The binder covered a surface of a Gemmataceae leucine-rich repeat protein in which aromatic and aliphatic side chains from strands, loops and helices lay among charged residues. The target contained two copies of the repeat, and the sequence used may be one domain of a larger protein.

Target sequence: MGWLRVTEDRFIQFVEEREAKAGDLPRFRFRIWPEDGAREKLPDPRMPFGLDLSGTAITDADLKKWTDVGLKELTQLQNLRWLDLSNTQVTAAGVQELQKAWPRCQIIR

Starting binder sequence: LPEEEIKKLIEEIKEMKKKVKSPQDRSALIFLILLGNLAIKEMPDKDLKTLISYIKFIMKMVKEDEQ

Predicted complex (target, then binder):
């Protein structure tokens, strides 16, 4: 499990758990899931967090279909602060639509 | 059948989402729906069991917040 450090210049650094400090952003790494029984090490989504979907086969349609709500309700994901969509099938247009919904979220494509 | 259990949890979460008052709790529930749907597509069954435990844990925390 890893953490995200947002610097004053808004650069994002990946830090390992042993180096994490108070204020660092917990991160879901979707393709690296903890062993059974380690659920408490996963982020609490009621607090700010990051989501790493890099290398998955998701598309623009998958993001919309995976909730039963349109893009407007996705804006209620207030605590998603960082999203990595690199090496996915999400398009630049899909990123632009997501960025409208999440103006406080840094999206990596 | 972990995939079927996640689908049932997603339906329960959708009903909870209609009733919660806290924006943070609603945000968490929307994330759980997204995560569950993505996991069914991308995760092996072993990891789905851990995800189910996590989803239930967050649902419990949300229920406690709303009381």
């Amino acid at each position: 499990m890893g953490w995200l450090r947002v610097t004053e210049d808004r650069f994002i650094q990946f830090v390992e758990e042993r180096e994490a400090k108070a204020g660092d952003l917990p991160r879901f790494r979707f393709r690296i899931w903890p062993e059974d029984g380690a659920r408490e090490k996963l982020p609490d989504p009621r607090m700010p967090f990051g989501l790493d979907l890099s290398g998955t086969a998701i598309t623009d349609a998958d993001l919309k279909k995976w909730t039963d709500v349109g893009l407007k309700e996705l804006t209620q994901l207030q605590n998603l602060r960082w999203l990595d969509l690199s090496n996915t099938q999400v398009t630049a247009a899909g990123v632009q639509e997501l960025q409208k919904a999440w103006p406080r979220c840094q999206i990596i494509r | 059948l972990p995939e079927e259990e996640i689908k049932k949890l997603i339906e329960e979460i959708k009903e909870m989402k209609k009733k919660v008052k806290s924006p943070q709790d609603r945000s968490a529930l929307i994330f759980l729906i997204l995560l569950g749907n993505l996991a069914i597509k991308e995760m092996p069954d072993k990891d789905l069991k851990t995800l189910i435990s996590y989803i239930k844990f967050i649902m419990k925390m949300v229920k406690e917040d709303e009381q």

All structures were computed, and every change in binding described here is a prediction rather than a measurement.

The starting design was a 67-residue minibinder with three helices. Helix 2 laid I30, F31, L34, L35 and L38 across a largely hydrophobic stretch that included target F28, F30, F49 and W66. Helix 3 met the target loop carrying W33, L42 and P45. Binder K17, K41 and D65 formed salt bridges with target E73, D62 and R46, respectively. Each variant was made from, and compared with, the best design so far, termed the parent sequence. All substitutions were on the binder.

S27->I with A28->L, both in helix 2, was predicted to render the binder less potent than the parent sequence. Binder S27 had hydrogen-bonded to the backbone of target Q76 and Q78, whereas isoleucine, lacking a hydroxyl, rested against target L77. Binder L28 kept the alanine's contacts with target P45 and R46, but the salt bridge from binder D65 to that arginine disappeared. Added bulk at either position may have been responsible.

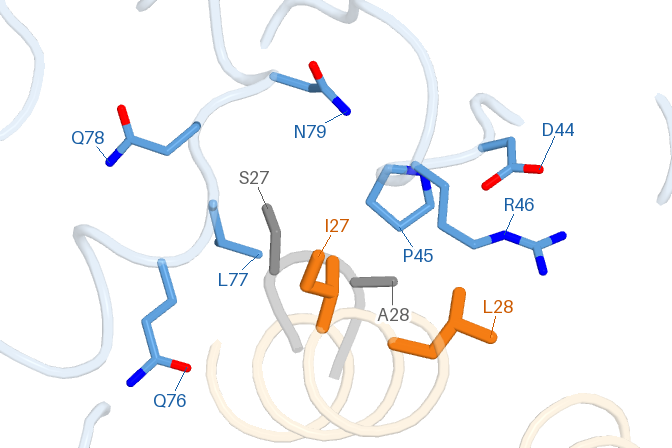
S27->I and A28->L near target P45, R46 and Q76 to N79, with old side chains in gray, new ones in orange and target residues in blue. Only one of the repeated predictions is pictured each time, with dashes for its possible hydrogen bonds; the discussion ignores those that don't recur across predictions.

With L35->H, L51->Y and S53->P, predicted binding was down from the parent sequence. In helix 2, binder H35 still met target F30 and W33 and also reached target L51, but placed a polar ring among nonpolar groups. In helix 3, binder Y51 stayed against target W33, while P53 gave up the serine's hydrogen bond to target R39. Proline may also have strained the helix.

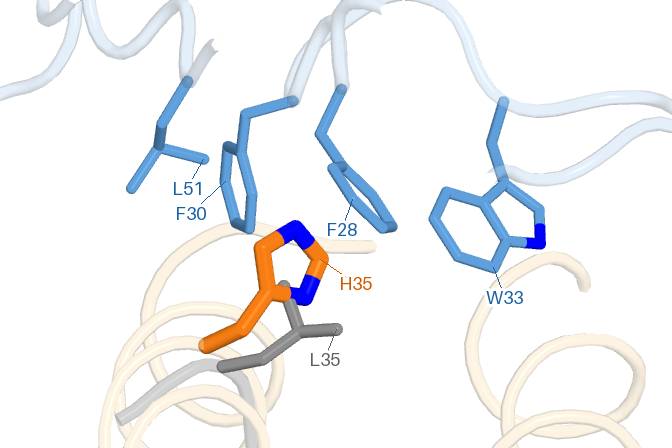
L35->H beside target F28, F30, W33 and L51.

The variant combining K14->D, L51->I and Y54->K was a far weaker predicted binder, and could not be placed reliably on the target. Binder K14, in helix 1, had made no lasting contact, and binder L51 had touched target W33. Binder Y54, in helix 3, had lain against target F28 and L42 and hydrogen-bonded to the backbone of P43. Exchanging that ring for a flexible, charged chain was a plausible cause, although it was not tested alone.

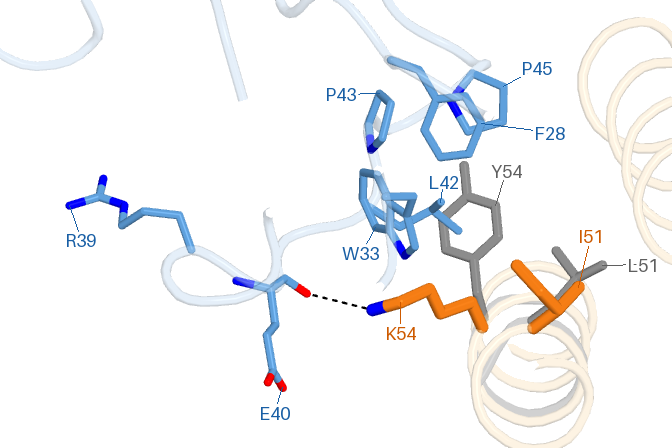
Y54->K and L51->I near target F28, W33, L42 and P43.

For T50->I, F57->W and I58->N, all in helix 3, predicted affinity was retained, and the parent sequence was kept. Binder I50 settled against target W33 and G37, where threonine had only grazed the loop. Binder W57 and N58 preserved the contacts with target R39 and P45, respectively. These positions appeared tolerant, although gains could have offset the loss of the binder's L35 contact with target W33 and its D65 salt bridge.

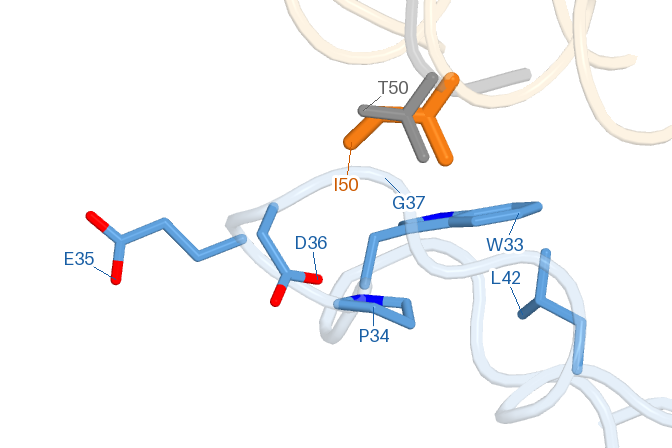
T50->I beside the target loop from W33 to G37.

The substitutions D25->A, E42->Y and F57->Y boosted predicted affinity, and this variant became the parent sequence. At the end of helix 2, binder Y42 kept the glutamate's contact with target F30 and its hydrogen bond to the backbone of A57. It added contact with target I58 and a hydrogen bond to D62. Replacing a carboxylate near that aspartate with a ring bearing a hydrogen-bond donor probably helped. Binder A25 lost a marginal contact with target R46, and Y57 remained against target R39; the three contributions were not separated.

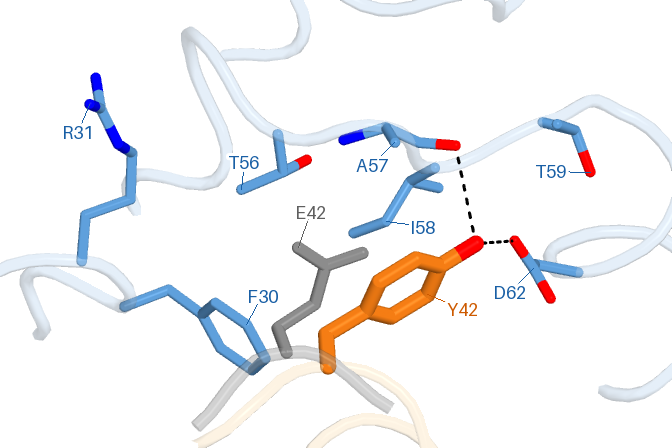
E42->Y among target F30, A57, I58 and D62.

The binder bearing Q24->E and N37->Q was expected to hold the target about as well as the parent sequence, which was retained. Both positions were in helix 2. Binder E24 lay against target R46 as glutamine had, without forming a salt bridge despite its charge. Binder Q37 just reached target W66, with which asparagine had made no stable contact.

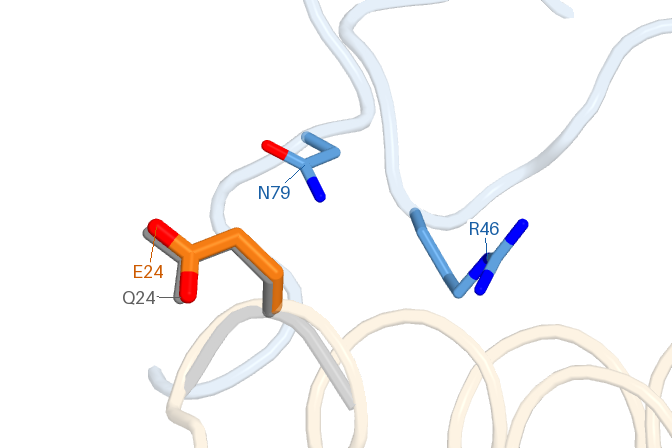
Q24->E near target R46 and N79.

L35->A with Y54->K rendered the binder far less potent in the prediction, leaving no dependable model of the complex. Binder L35 had covered target F30 and W33, and binder Y54 had covered target F28, L42 and P45. The pair presumably stripped hydrophobic surface from helices 2 and 3 at once. This was the second variant containing lysine at binder position 54 to lose its binding mode.

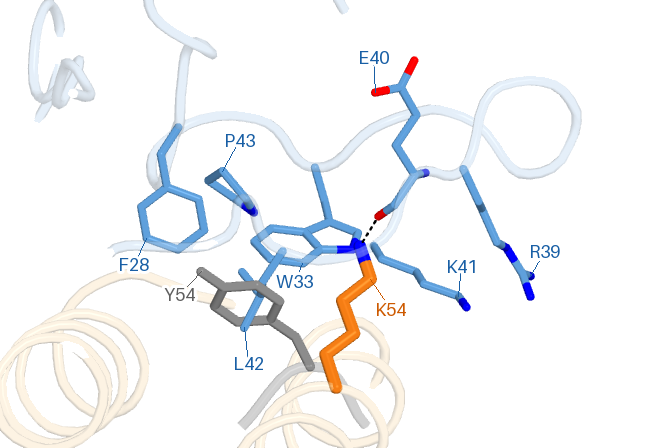
Y54->K near target F28, W33, L42 and P43.

With Q24->R, A28->L and Y54->E, computed binding was sharply down, and the binder's placement was uncertain. Binder Q24 and A28 had both adjoined target R46, so the substitutions could have introduced repulsion and crowding there. Glutamate, like lysine, could not reproduce the aromatic surface of binder Y54, suggesting that neither charge suited the site between target F28 and L42.

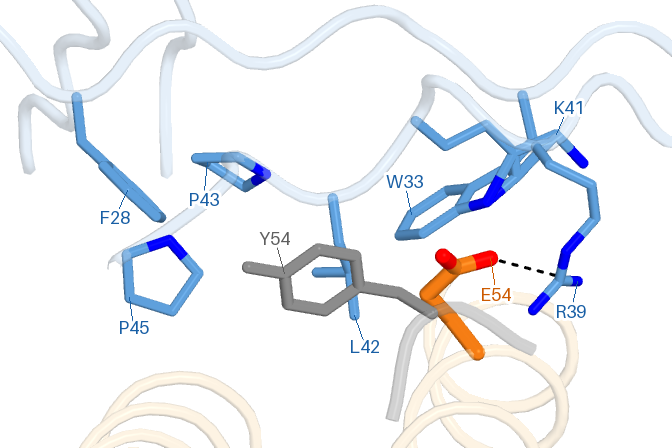
Y54->E near target F28, L42, P43 and P45.

As a variant of the parent sequence, the design with Q24->A, A28->Q and D65->E was a much weaker predicted binder. Binder A24 no longer reached target R46, while E65, in helix 3, preserved the salt bridge to it. Binder Q28 remained against target P45 and R46, but its neighbor S27 exchanged hydrogen bonds to target Q78 and N79 for one to Q76. Binder F31 also left target L51. A larger residue at position 28 may have shifted helix 2.

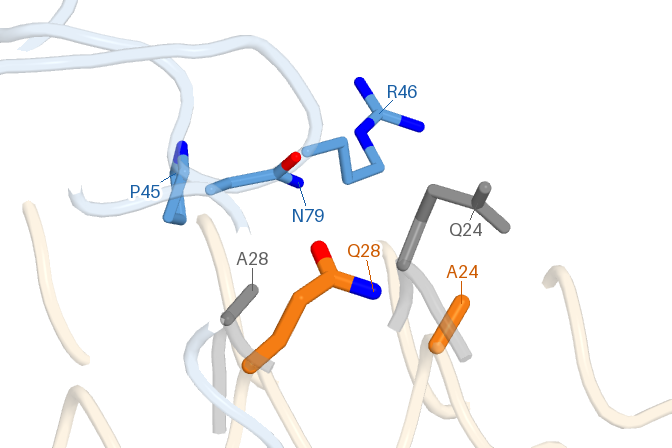
A28->Q and Q24->A near target P45, R46 and N79.

Under P23->I, R26->H and I58->T, predicted affinity was greatly diminished. The local changes were modest: binder I23 still skimmed target Q78, H26 added a hydrogen bond to target Q76, and T58 remained against target P45. Farther along helix 2, however, binder F31, L38 and Y42 lost contact with target L51, I58 and F30, respectively. The helix may have been seated less well, but the contacts did not reveal which substitution was responsible.

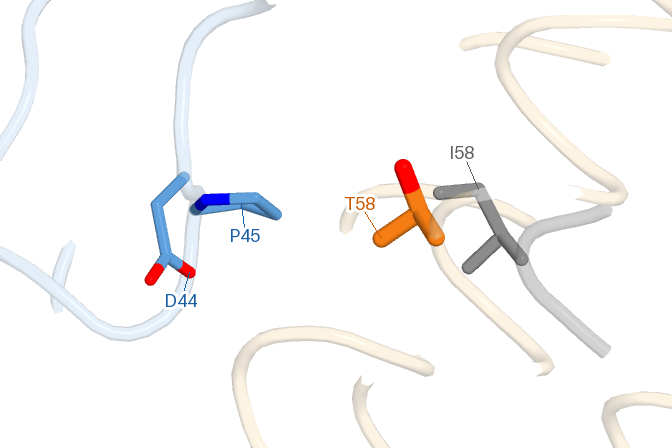
I58->T beside target D44 and P45.

The S27->V and L38->I substitutions compromised predicted affinity. Binder V27 touched target L77 and N79 but could not make the serine's hydrogen bonds. Binder I38 retained target F30, I58 and W66 while losing L53, and binder F31 and L34 lost target L51 and L74, respectively. Both new side chains branch at the beta carbon, which may have fitted this closely apposed helix less well.

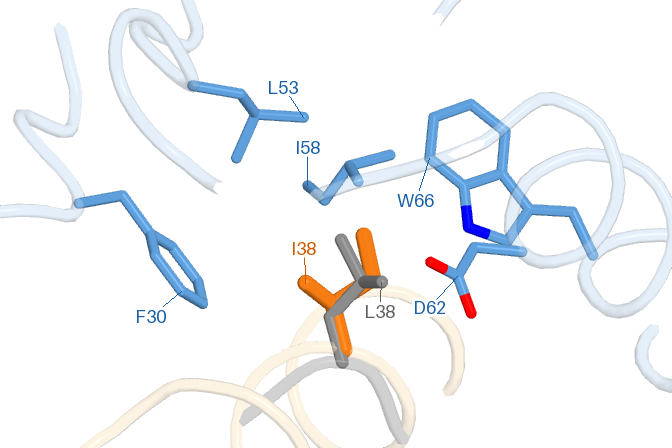
L38->I among target F30, L53, I58, D62 and W66.

The binder bearing S27->A and D65->E was predicted to attach about as well as the parent sequence, and was not carried forward. Binder A27 kept the contact with target L77 without the hydrogen bonds to the backbone of Q78 and N79, and binder E65 maintained the salt bridge with target R46. Small size therefore seemed more important than the hydroxyl at position 27.

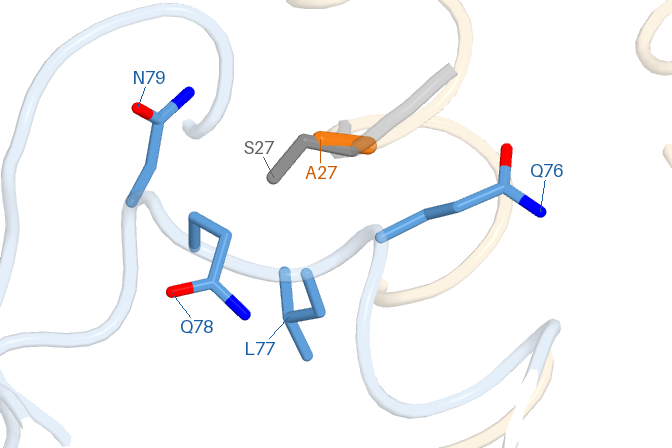
S27->A beside target Q76, L77, Q78 and N79.

A28->M, D47->M and D65->E together were expected to make the binder less potent. Binder M47, in helix 3, added target R31 to the existing W33 contact, and E65 kept its salt bridge. Binder M28 remained against target P45 and R46, but, as with glutamine there, binder S27 lost its bond to target N79 and binder F31 left target L51. Since D65->E had just been tolerated, crowding at position 28 was the likelier explanation.

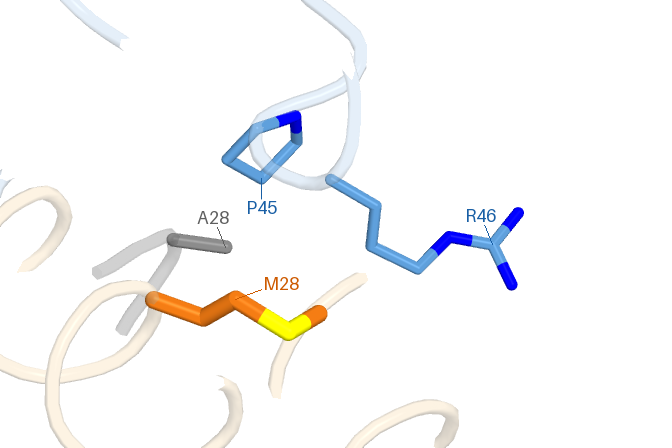
A28->M against target P45 and R46.

With L35->A, A39->D and M43->K, modelled binding was down. Binder A35 retained target F30 but no longer reached W33. Binder D39 lost the alanine's slight contact with target F30, and K43, in the loop after helix 2, lost the methionine's contacts with both rings. Shortened or charged side chains evidently left this aromatic patch less well covered.

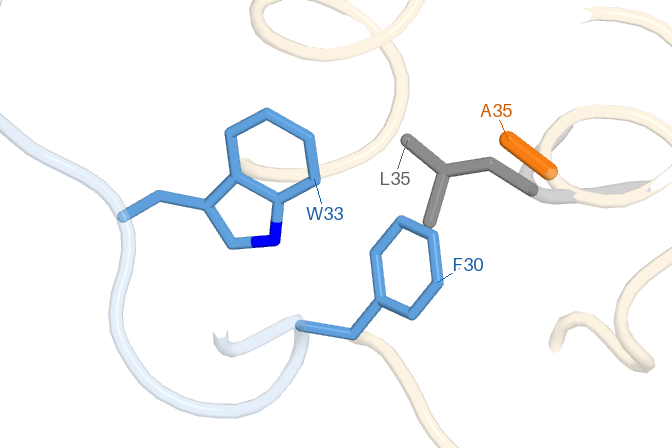
L35->A beside target F30 and W33.

The variant carrying Q24->E, G36->S and M61->K was a stronger predicted binder and became the parent sequence. The contacts did not readily explain this. Binder E24 stayed against target R46, S36 had no regular partner on the target, and K61, in helix 3, brought a like charge close to that arginine. Binder Y57 gained contact with target E40, while Y54 lost P45. Serine may have stabilized helix 2 relative to glycine, but this was untested.

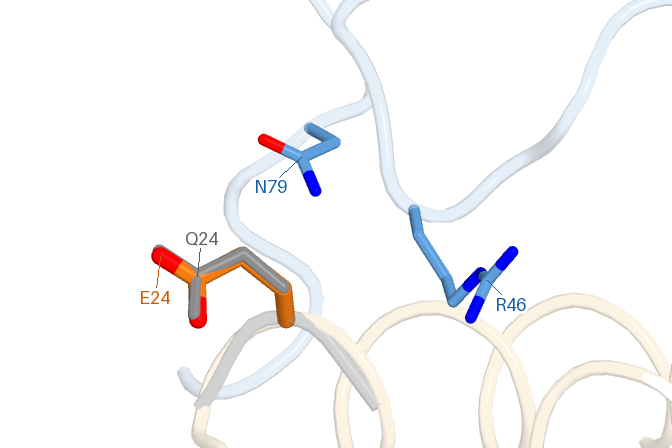
Q24->E with target R46 and N79.

For I6->V and N37->Q, predicted affinity improved over the parent sequence, and both substitutions were carried forward. Binder position 6, in helix 1, stayed clear of the target. Binder Q37 brushed target W66, and the backbone of nearby binder L34 gained a hydrogen bond to that tryptophan. N37->Q had earlier been part of a neutral variant, so any benefit may have depended on the surrounding sequence.

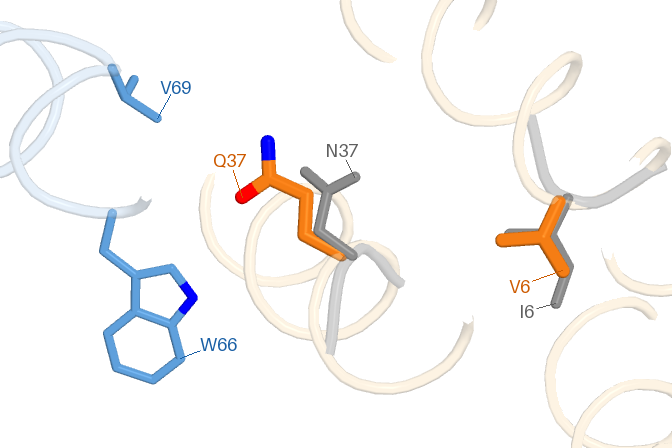
N37->Q and I6->V, shown with target W66 and V69.

The combination of L38->A, Y42->F and S53->Q lowered predicted affinity. Binder L38 had touched target F30, L53, I58, D62 and W66, of which alanine retained only F30. Binder F42 preserved the ring contacts but, without a hydroxyl, lost the hydrogen bonds to target A57 and D62. Binder Q53 lost the bond to target R39. Each substitution removed an interaction, so none could be singled out.

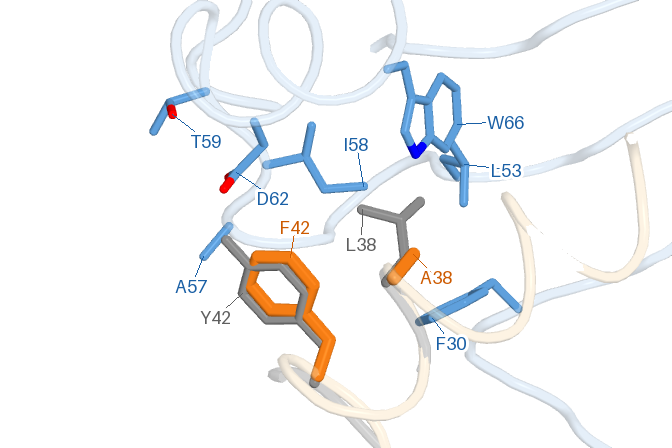
Y42->F and L38->A among target F30, L53, A57, I58, D62 and W66.

The binder bearing S27->A, Q37->E and Y57->N was computed to bind about as well as the parent sequence, which remained in place. Binder A27 again lay against target L77 without the serine's hydrogen bonds. Binder E37 lost the glancing contact with target W66, and N57 kept target R39 but not E40. The bond from binder S53 to target R39 also disappeared, suggesting that these peripheral interactions were dispensable in this combination.

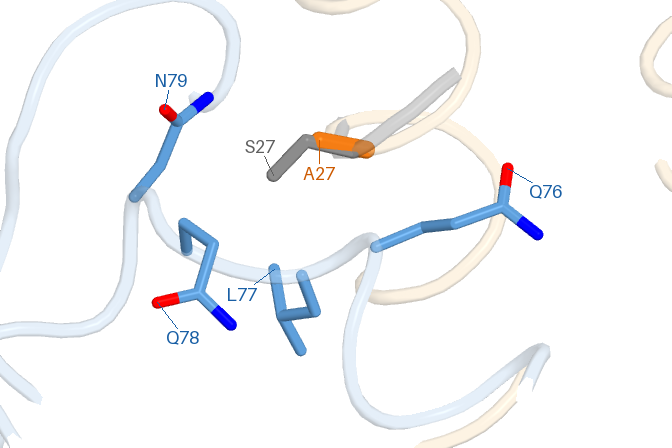
S27->A near target Q76 to N79.

A28->Y, L34->I and Y54->N were predicted to leave the binder far less potent, and no trustworthy bound arrangement emerged. Binder A28 had fitted against target P45 and R46, L34 against target W66, L74 and W102, and Y54 against target F28 and L42. The variant enlarged the first, altered the branching of the second and removed the ring of the third, and any of these could have disrupted the interface.

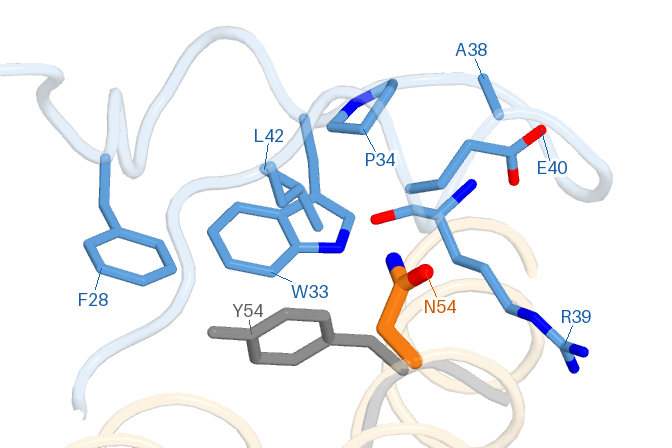
Y54->N near target F28, W33 and L42, with the variant overlaid on the earlier design's pose.

The best design overall was the variant that introduced I6->V and N37->Q, which also inherited Q24->E, D25->A, G36->S, E42->Y, F57->Y and M61->K. It was predicted to bind far better than the starting design, with a confidently modelled interface.

Final binder sequence: LPEEEVKKLIEEIKEMKKKVKSPEARSALIFLILLSQLAIKYMPDKDLKTLISYIKYIMKKVKEDEQ

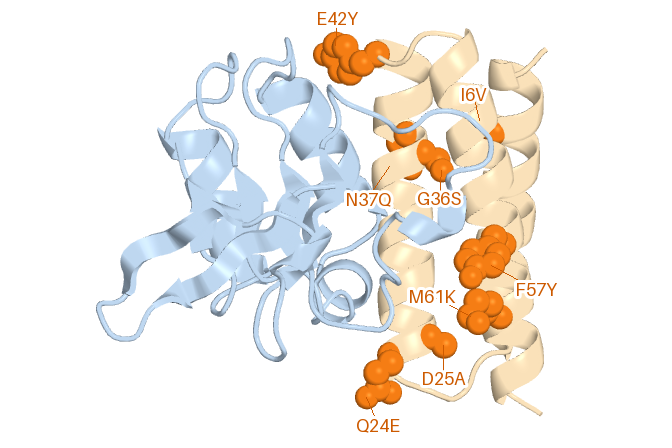
The final complex, with the target in pale blue, the binder in pale orange and side chains differing from the start as orange spheres.

Overall, the predictions favored a continuous hydrophobic face on binder helix 2. F31, which was never varied, covered target F28, P45 and F49; L34 met target W66; L35 and the loop residue M43 covered target F30 and W33; and L38 reached target L53 and I58. Tyrosine was favored at binder position 42, where it combined ring contacts with hydrogen bonds to target A57 and D62. It was also favored at position 54, against target F28 and L42, since every variant replacing it lost a reliable binding mode. Binder position 28 suited alanine, and position 27 serine or alanine. Around this core, the final design kept salt bridges to target E73, D62 and R46, with either acidic residue tolerated at binder position 65, while position 57 accepted varied side chains.

The predictions disfavored bulk at binder positions 27 and 28, shortening or beta-branching of the core leucines, and polar or charged replacements against target F28, F30 and W33. Because substitutions were always made in groups, these preferences remain inferences from recurring patterns.